Q: A methionine at the very start of the chain, followed by a stretch rich in lysine and arginine, marks this site on bacterial ribosome-binding factor A. The binder is an antibody Fv, numbered sequentially along each chain.

Target: MKYRKERLSNLIAEELSKLIVRELEFDGALVTITDVGISHDADFADVKFSVIPSTKAKEVSKIFDQNAGHLQRLLIRKLSMRSIPYIRFEYDPGLEKAQKVEKILLEEGVTEEPKEE

Starting design: VH: QVQLQESGPGLVEPSGTLSLTCAVSGGSIDGFIFWTWVRQTPGTGLEWIGEIDNTLETEYNPSLKSRVTISVDKSKNQFSLKLSSVIAADTAAYYCARIELFPSYSEYWGQGTLVTVSS VL: DIQMTQSPSSLSASVGDRVSITCRASQNIDNELNWYQQKPGKAPKLLINADNKLQSGVPSRVSGSGSGTDFTLTISSLQSEDFATYYCQQEDDIPYTFGQGTKVEIK

Backbone model:
């Protein structure tokens, strides 16, 4: 079932992304769905999101938690499905972690830089 | 209740094209759906041919991929199988099936239709 | 392709017997294993999905177990309607391959 679950995950990601843009406001934050995974028992759709700037991640997480039920109902209606796995949101810190590693590497490189810097 | 019925010619000439239609009737169907073809012979047993989902994406058995096409006609509530360049080994009972992932996994099968490849 | 090997190819049993059919996958398929029953002239009927999830209308005497590569279908007290051929199928990777079948006959 991994291919069939992947197709459903991709459909949920696409349609949920459209609903989020239409229904929610994030006040100066860019929010992107980065992954949708169907849980092993298919009870949950785990939706990962990124936030720019990452300092707004907690605020965005709260907005998603407060609106998860509403988005669930809209998505069921939009997909014309009797039900879907329960949607739950999880912050994806991957971009934030990559930026921290890059900053550390640049600082080490500057200390090693030749005089032409 | 969801019911599936295969139809099409029961006899196909070698090198011709096997063409079957599956008519879907009954029931309220709201799930993410895969429309599937399976065939069966005493020699090869049950063999998954391929499927098409309700976004029209297809997956085919690699052993048949070069000769198989599965398509949907939403206006007729039907999906179809075409298998080109048929040989005697393509003689089988052909089944259509509907696979639903949610709210719980379920399958609905047609009764099957025998297709013979012979001159 | 993932090979599915069933054992035994056939068995004879009486009403009331406990029977078990095994299915082995050539690679790890987690729990992505279905069991089907087929009677002559009929389409396969799904009994169990995802190793152990019993389908609606299937009696509780039918059960599945296993994981990874080794799976078992068990009928705890065989009834007259259980004499049929049984197939396993993996749904982990395309093509979704079936076992060769196990015929359960009346003794």
């Amino acid at each position: 079932m991994k291919y069939r679950k992947e197709r459903l995950s991709n459909l949920i990601a696409e349609e949920l992304s459209k609903l989020i843009v239409r229904e929610l406001e994030f006040d100066g934050a860019l929010v992107t769905i980065t992954d949708v995974g169907i849980s092993h028992d298919a009870d949950f759709a785990d939706v990962k999101f990124s936030v720019i700037p990452s300092t707004k991640a907690k605020e965005v997480s709260k907005i998603f938690d407060q609106n998860a039920g509403h988005l669930q109902r809209l998505l069921i209606r939009k997909l014309s499905m009797r039900s879907i796995p329960y949607i739950r949101f999880e912050y994806d810190p991957g971009l934030e972690k990559a930026q921290k590693v890059e900053k550390i590497l640049l600082e080490e490189g500057v200390t090693e830089e030749p005089k032409e810097e | 209740q969801v019911q599936l019925q295969e139809s099409g010619p029961g006899l196909v000439e070698p090198s011709g094209t096997l063409s079957l239609t599956c008519a879907v009737s009954g029931g309220s169907i709201d799930g993410f759906i895969f429309w599937t073809w399976v065939r069966q012979t005493p020699g090869t047993g049950l063999e998954w041919i391929g499927e098409i989902d309700n976004t029209l994406e297809t997956e085919y058995n690699p052993s048949l991929k070069s000769r198989v096409t599965i398509s949907v006609d939403k206006s007729k509530n039907q999906f179809s199988l075409k298998l080109s360049s048929v040989i005697a080994a393509d003689t089988a009972a052909y089944y259509c099936a509907r696979i639903e992932l949610f709210p719980s996994y379920s399958e609905y099968w047609g009764q099957g239709t025998l297709v013979t490849v012979s001159s | 392709d993932i090979q599915m090997t069933q054992s035994p190819s056939s068995l004879s049993a009486s009403v009331g017997d406990r029977v078990s059919i095994t299915c082995r996958a050539s690679q790890n398929i987690d729990n992505e294993l279905n069991w089907y029953q087929q009677k002559p002239g009929k389409a396969p009927k799904l009994l169990i999905n995802a190793d152990n999830k019993l389908q609606s209308g299937v009696p509780s005497r039918v059960s599945g177990s296993g994981s990874g590569t080794d799976f078992t279908l068990t009928i705890s007290s065989l009834q007259s309607e259980d004499f049929a051929t049984y197939y396993c199928q993996q749904e982990d990777d395309i093509p979704y391959t079936f076992g060769q079948g196990t015929k359960v006959e009346i003794k």

How do they meet?

A: Every structure and outcome here comes from a computed prediction, not a laboratory measurement. The light chain lies against target Met1, Lys2 and Tyr3. Heavy-chain Glu51 forms a salt bridge with target Arg4, and heavy-chain Asp53 with target Arg7. Heavy-chain Phe32 and Phe102 cover nonpolar surface around target Leu8.

Q: What does heavy-chain p.Glu59Thr with light-chain p.Glu32Asp/p.Asp93Asn do to the strength of the complex?

A: Nothing notable is predicted, so the starting design remains the running best. Heavy-chain Thr59 gains a hydrogen bond to target Tyr3, while light-chain Asn93 loses one. The shorter light-chain Asp32 still bonds to the backbone of target Met1 but no longer rests against that residue. Gains and losses may cancel.

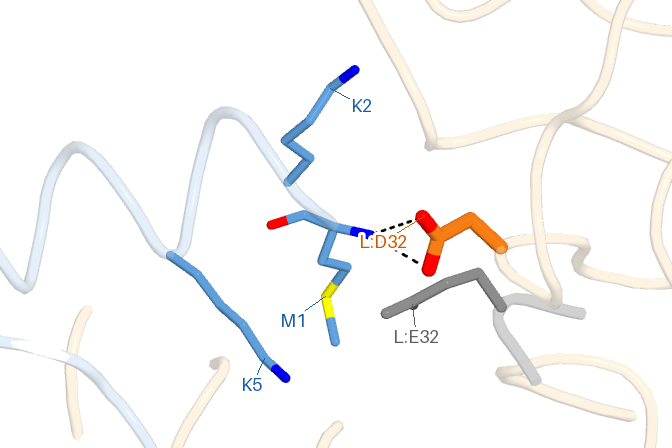
Light-chain p.Glu32Asp near target Met1, Lys2 and Lys5, with the old side chain gray, the new one orange and target residues blue. Throughout, dashed lines are the polar contacts of just the one model drawn; the description keeps to bonds found in a majority of the models.

Q: How is the thermodynamic favourability of binding affected by heavy-chain p.Leu101Tyr/p.Tyr105Ile?

A: It is essentially unaffected in the prediction, and neither change is kept. In CDR-H3, Tyr101 touches target Met1 and Lys5, where leucine touched Met1 and Arg4. Heavy-chain Ile105 gives up the tyrosine's contact with target Met1.

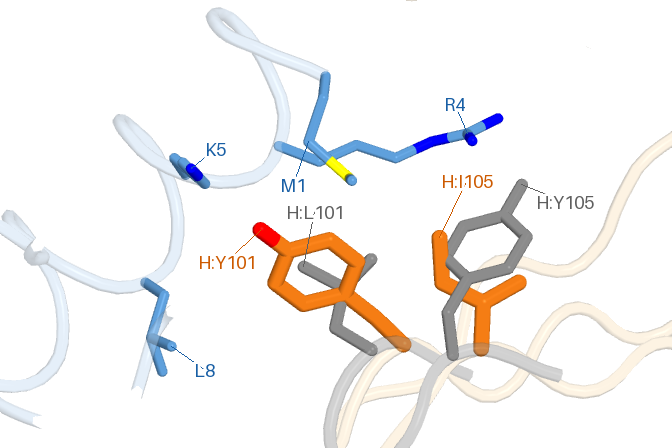
Heavy-chain p.Leu101Tyr/p.Tyr105Ile near target Met1, Arg4, Lys5 and Leu8.

Q: How would you characterise the impact of heavy-chain p.Thr58Ile/p.Tyr105Trp on the bound state?

A: The modelled bound state is about as stable, so the running best stands. Heavy-chain position 58 only grazes the target with either side chain. Heavy-chain Trp105 lies against target Met1 as tyrosine does, and its larger ring finds no new partner.

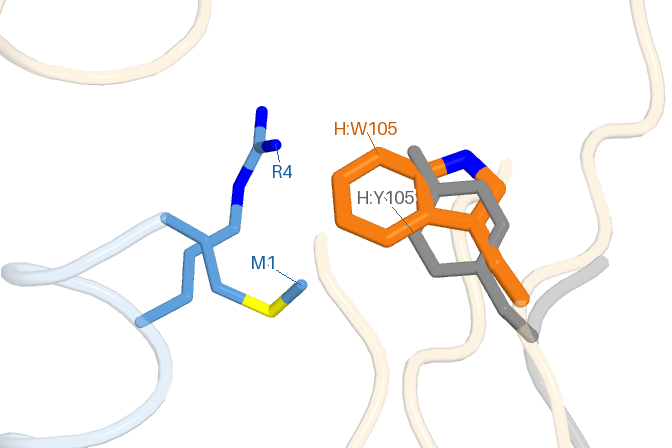
Heavy-chain p.Tyr105Trp near target Met1 and Arg4.

Q: Does heavy-chain p.Phe102Ile with light-chain p.Asn31Asp make the binder stick better?

A: Yes, predicted binding improves, and this variant becomes the running best. Heavy-chain Ile102 trades contact with target Leu8 and Ala42 for Ile84 while keeping Pro85, so a branched side chain may suit this nonpolar loop. Light-chain Asp31 keeps the hydrogen bond to target His40 and nestles against it too. Either change could be responsible.

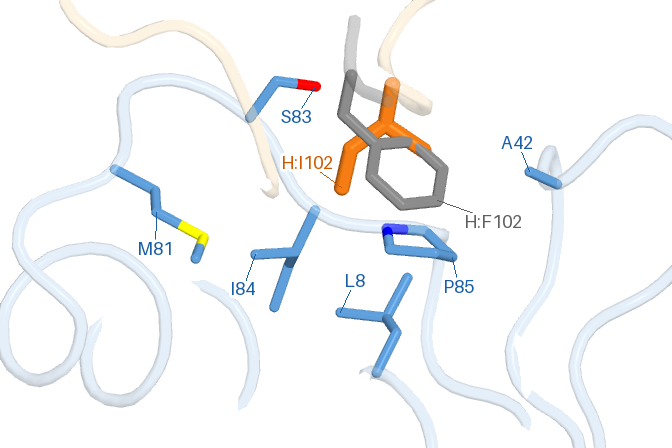
Heavy-chain p.Phe102Ile among target Leu8, Ala42, Met81, Ser83, Ile84 and Pro85.

Q: What does heavy-chain p.Glu59Gln/p.Ile99Val do to the strength of the complex?

A: It is predicted to strengthen it, and both changes carry forward. In the preceding design, heavy-chain Glu59 forms a salt bridge with target Arg7; neutral Gln59 lies against target Tyr3 instead. Heavy-chain Val99 retains contact with target Arg4. Elsewhere, light-chain Asp92 gains a salt bridge and backbone hydrogen bond with target Lys2, so the benefit may be partly indirect.

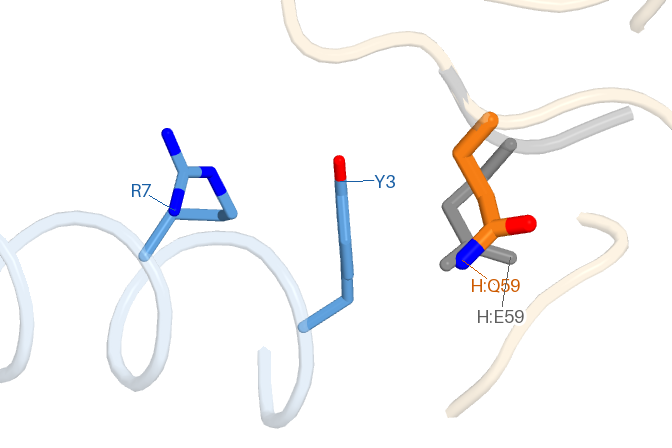
Heavy-chain p.Glu59Gln near target Tyr3 and Arg7.

Q: How is the favourability of binding affected by heavy-chain p.Thr55Ala with light-chain p.Glu91Ile/p.Asp92Glu?

A: It goes up in the prediction, giving a new running best. Light-chain Ile91 gives up a salt bridge to target Arg4 and a backbone bond to Met1, and offers Met1 a nonpolar surface. The longer light-chain Glu92 loses the salt bridge to target Lys2 but bonds to the backbones of both Met1 and Lys2. Heavy-chain Ala55 sheds a hydrogen bond to target Arg7. A better fit around the target's N-terminus may outweigh these losses.

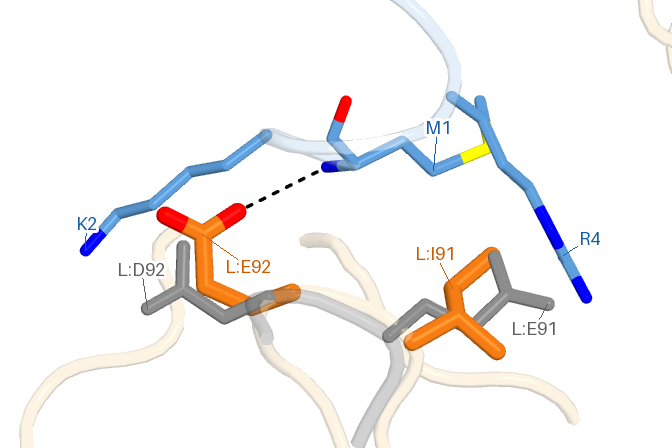
Light-chain p.Glu91Ile/p.Asp92Glu near target Met1, Lys2 and Arg4.

Q: What is the impact of heavy-chain p.Glu51Asn/p.Tyr105Ile on the bound state?

A: The modelled bound state is greatly destabilised, and the variant is dropped. Heavy-chain Asn51 cannot replace the glutamate's salt bridge to target Arg4. Heavy-chain Ile105 loses the tyrosine's hydrogen bond to that arginine and only brushes target Met1. Since Ile105 appears earlier in a neutral variant, the lost acid is the likelier cause, though the surroundings now differ.

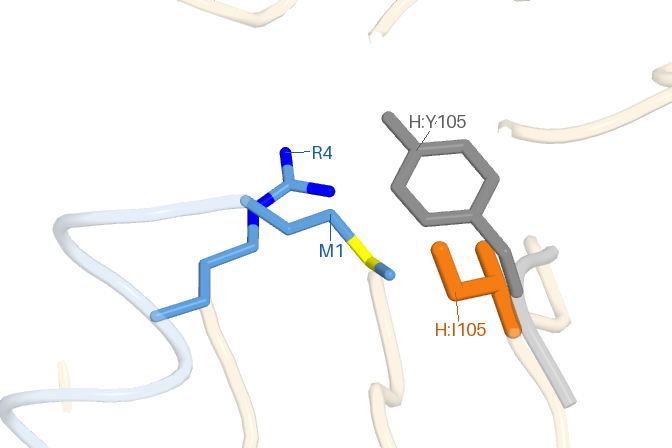
Heavy-chain p.Tyr105Ile near target Met1 and Arg4.

Q: Does heavy-chain p.Val99Gln/p.Leu101Gln make the binder stick better?

A: No, predicted binding is worse, so the running best stays. Heavy-chain Gln99 gains a hydrogen bond to target Arg4, and heavy-chain Gln101 touches Met1 and Arg4 as leucine does. However, heavy-chain Tyr105 loses its contacts with both. Burying polar amides here may cost more than the new bond repays.

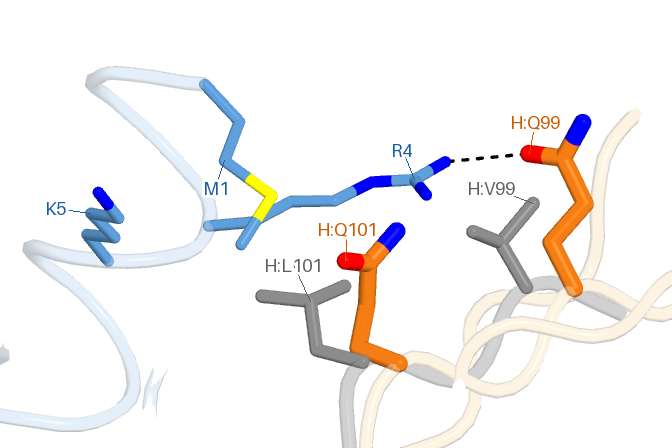
Heavy-chain p.Val99Gln/p.Leu101Gln near target Met1, Arg4 and Lys5.

Q: What does heavy-chain p.Leu101Phe with light-chain p.Ile94Leu do to the strength of the complex?

A: It strengthens the modelled complex, and this becomes the running best. Heavy-chain Phe101 keeps target Met1 and Arg4 and also reaches Lys5, Leu8 and Ala42. A flat, nonpolar ring suits both hydrophobic residues and the carbon stems of basic ones. Light-chain Leu94 touches target Tyr3 as isoleucine does, so the ring probably contributes more.

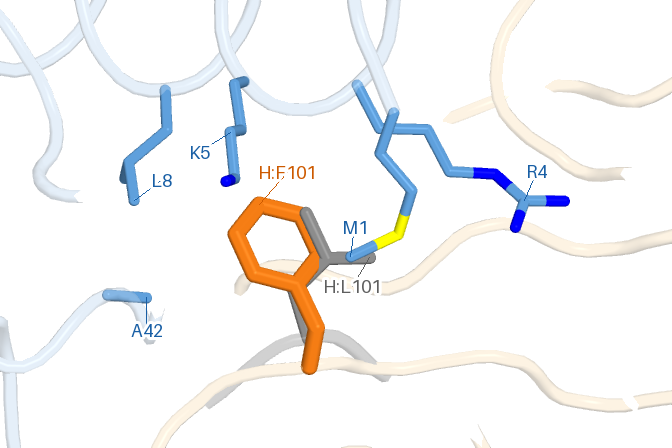
Heavy-chain p.Leu101Phe among target Met1, Arg4, Lys5, Leu8 and Ala42.

Q: How is the favourability of binding affected by heavy-chain p.Phe32Gln/p.Phe101Leu?

A: It goes down sharply in the prediction, and both phenylalanines stay. Heavy-chain Leu101 gives up target Lys5, Leu8 and Ala42. In CDR-H1, Gln32 loses target Arg7 and sets a polar amide against Leu8, Leu11 and Met81. Both changes plausibly leave this nonpolar patch less well covered.

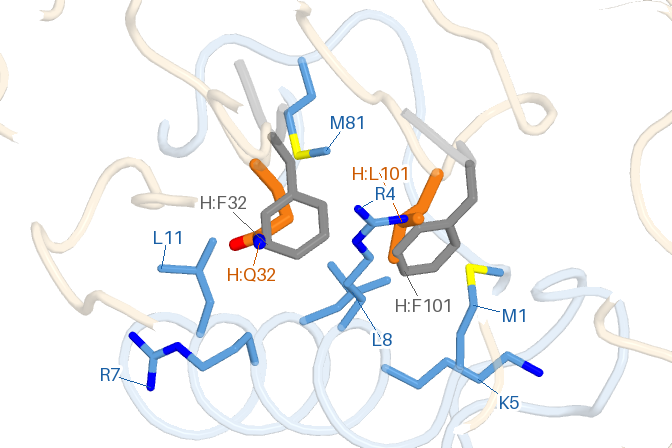
Heavy-chain p.Phe32Gln/p.Phe101Leu near target Met1, Arg4, Lys5, Arg7, Leu8, Leu11 and Met81.

Q: How would you characterise the impact of heavy-chain p.Phe32Leu/p.Glu51Arg with light-chain p.Asp93Leu on the bound state?

A: It is predicted to be severely destabilised, and the variant is discarded. The placement is too uncertain to read new contacts. The changes remove the heavy-chain ring beside target Leu8 and the acids paired with target Arg4 and Lys2. Heavy-chain Arg51 might also repel target Arg4.

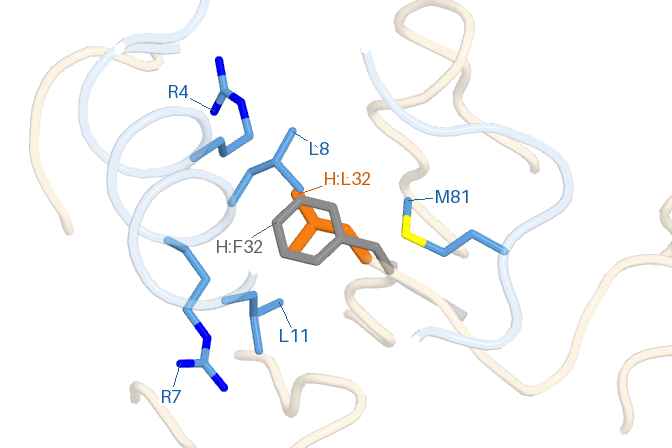
Heavy-chain p.Phe32Leu near target Arg4, Arg7, Leu8, Leu11 and Met81.

Q: Does heavy-chain p.Phe32Tyr/p.Phe101Tyr make the binder stick better?

A: No, predicted binding is far worse, and neither change is kept. Heavy-chain Tyr32 retains the ring's contacts and adds hydrogen bonds to the backbone of target Arg4 and Leu8. Heavy-chain Tyr101 also bonds to the Arg4 backbone but loses Leu8. The contacts do not explain so large a drop; burying hydroxyls beside a helix may be costly. Tyr101 appears earlier in a neutral variant, though there it replaces leucine.

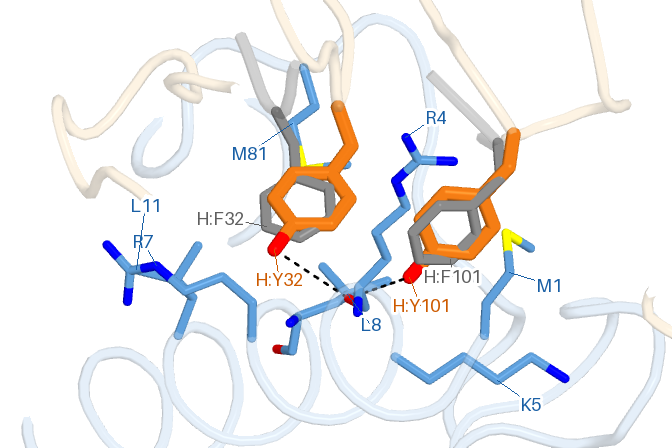
Heavy-chain p.Phe32Tyr/p.Phe101Tyr near target Met1, Arg4, Lys5, Arg7, Leu8, Leu11 and Met81.

Q: What does heavy-chain p.Tyr105Ile with light-chain p.Glu92Arg do to the strength of the complex?

A: It weakens the modelled complex greatly, leaving the running best in place. Heavy-chain Ile105 still touches target Met1, but light-chain Arg92 loses the glutamate's hydrogen bonds to Met1 and Lys2. A positive charge probably sits poorly beside this basic N-terminus, although Ile105 may share the blame.

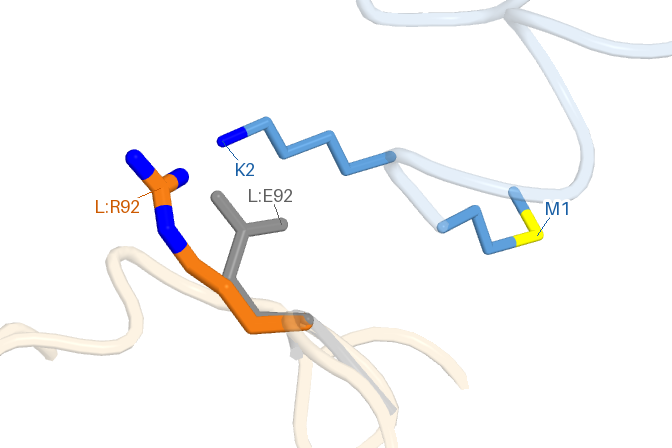
Light-chain p.Glu92Arg near target Met1 and Lys2.

Q: How is the favourability of binding affected by heavy-chain p.Phe32Glu with light-chain p.Glu32Tyr/p.Glu92Leu?

A: It is predicted to go down, so none carries forward. Heavy-chain Glu32 loses target Arg7 and Leu11 and puts a charge against Leu8 and Met81. Light-chain Tyr32 gains contacts with target His40 and Lys5, and light-chain Leu92 makes backbone hydrogen bonds to Met1 and Lys2. Still, neither has an acid to offer the N-terminus, so either chain could account for the decline.

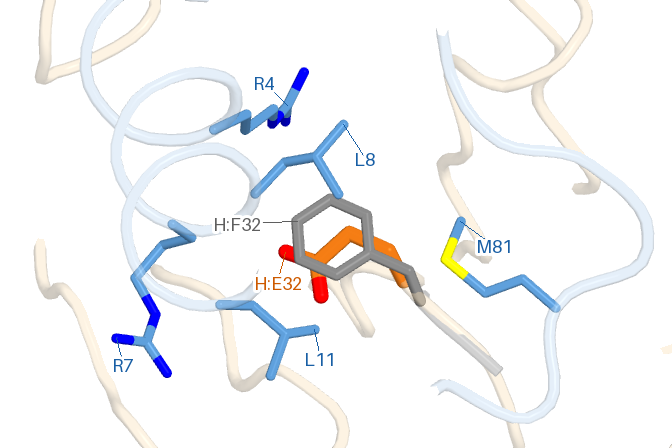
Heavy-chain p.Phe32Glu near target Arg4, Arg7, Leu8, Leu11 and Met81.

Q: What is the impact of heavy-chain p.Phe32Tyr/p.Ile102Met/p.Tyr105Trp on the bound state?

A: The modelled bound state is strongly destabilised, and the running best stands. Heavy-chain Tyr32 again bonds to the target helix backbone. Heavy-chain Met102 loses target Leu8, which isoleucine reaches in the running best, while heavy-chain Trp105 keeps Met1. Tyr32 is common to two large drops, which casts suspicion on its hydroxyl without isolating it.

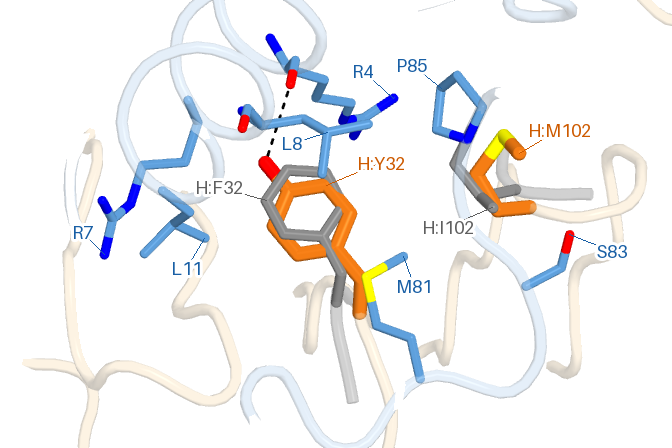
Heavy-chain p.Phe32Tyr/p.Ile102Met near target Arg4, Arg7, Leu8, Leu11, Met81, Ser83 and Pro85.

Q: Does heavy-chain p.Phe32Met/p.Asp53Pro make the binder stick better?

A: No, predicted binding is worse, and the variant is set aside. Heavy-chain Met32 touches the same target residues as phenylalanine, though with a more flexible side chain. Heavy-chain Pro53 rests against target Arg7 but cannot form the aspartate's salt bridge. That is the clearest loss, and proline may also distort CDR-H2.

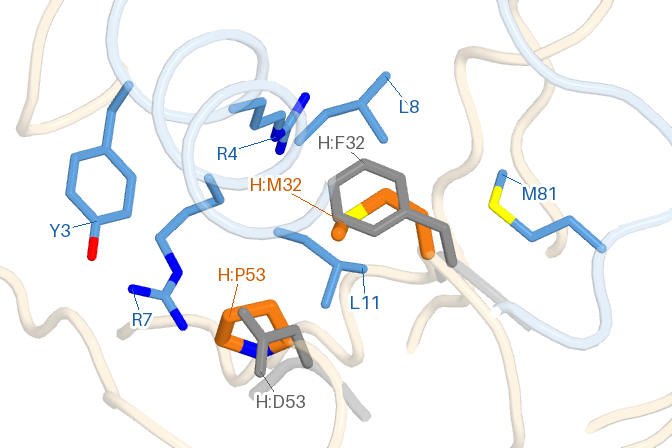
Heavy-chain p.Phe32Met/p.Asp53Pro near target Tyr3, Arg4, Arg7, Leu8, Leu11 and Met81.

Q: What does heavy-chain p.Phe34Leu with light-chain p.Asp93Leu do to the strength of the complex?

A: It is predicted to weaken it, so neither change is kept. Heavy-chain Phe34 spans target Arg4 and Arg7, whereas leucine reaches only Arg4. Light-chain Leu93 still touches target Lys2 but forfeits the salt bridge. Both losses could matter.

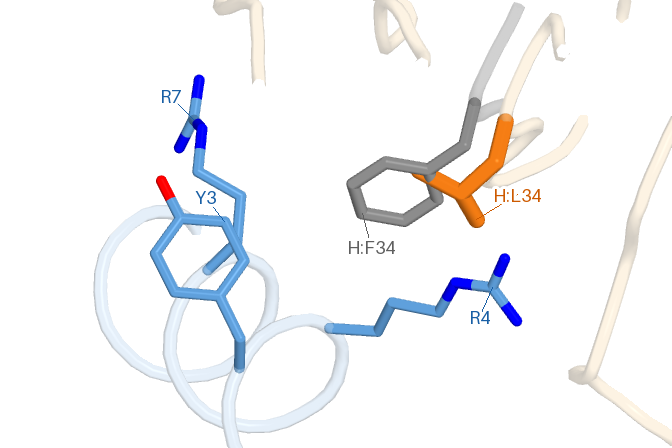
Heavy-chain p.Phe34Leu near target Tyr3, Arg4 and Arg7.

Q: Which design is best overall?

A: The one carrying heavy-chain p.Thr55Ala/p.Glu59Gln/p.Ile99Val/p.Leu101Phe/p.Phe102Ile and light-chain p.Asn31Asp/p.Glu91Ile/p.Asp92Glu/p.Ile94Leu. Its predicted binding is far better than the starting design's, and its interface is modelled with confidence.

Final design: VH: QVQLQESGPGLVEPSGTLSLTCAVSGGSIDGFIFWTWVRQTPGTGLEWIGEIDNALETQYNPSLKSRVTISVDKSKNQFSLKLSSVIAADTAAYYCARVEFIPSYSEYWGQGTLVTVSS VL: DIQMTQSPSSLSASVGDRVSITCRASQNIDDELNWYQQKPGKAPKLLINADNKLQSGVPSRVSGSGSGTDFTLTISSLQSEDFATYYCQQIEDLPYTFGQGTKVEIK

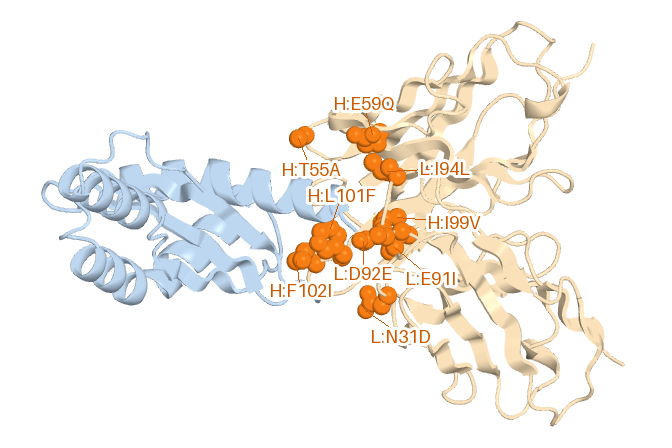
The whole final complex, with the target pale blue, the binder pale orange and side chains that differ from the start as orange spheres.

Q: What does this target want from a binder?

A: Every variant combines changes, so individual roles are inferred. The predictions favor a nonpolar core: phenylalanine at heavy-chain 32 and 101 around target Leu8, isoleucine at heavy-chain 102 against target Ile84 and Pro85, and phenylalanine at heavy-chain 34 across target Arg4 and Arg7.

Around that core they favor well-placed acids: heavy-chain Glu51 for target Arg4, heavy-chain Asp53 for Arg7, light-chain Asp93 for Lys2, and light-chain Glu32 and Glu92 for the Met1 backbone. Not every salt bridge is needed, since improved variants carry heavy-chain Gln59 beside target Tyr3 and light-chain Ile91 beside Met1.

They disfavor arginine at heavy-chain 51 or light-chain 92, removing the acids at heavy-chain 51 and 53, and putting polar groups into the core, even when those groups add hydrogen bonds.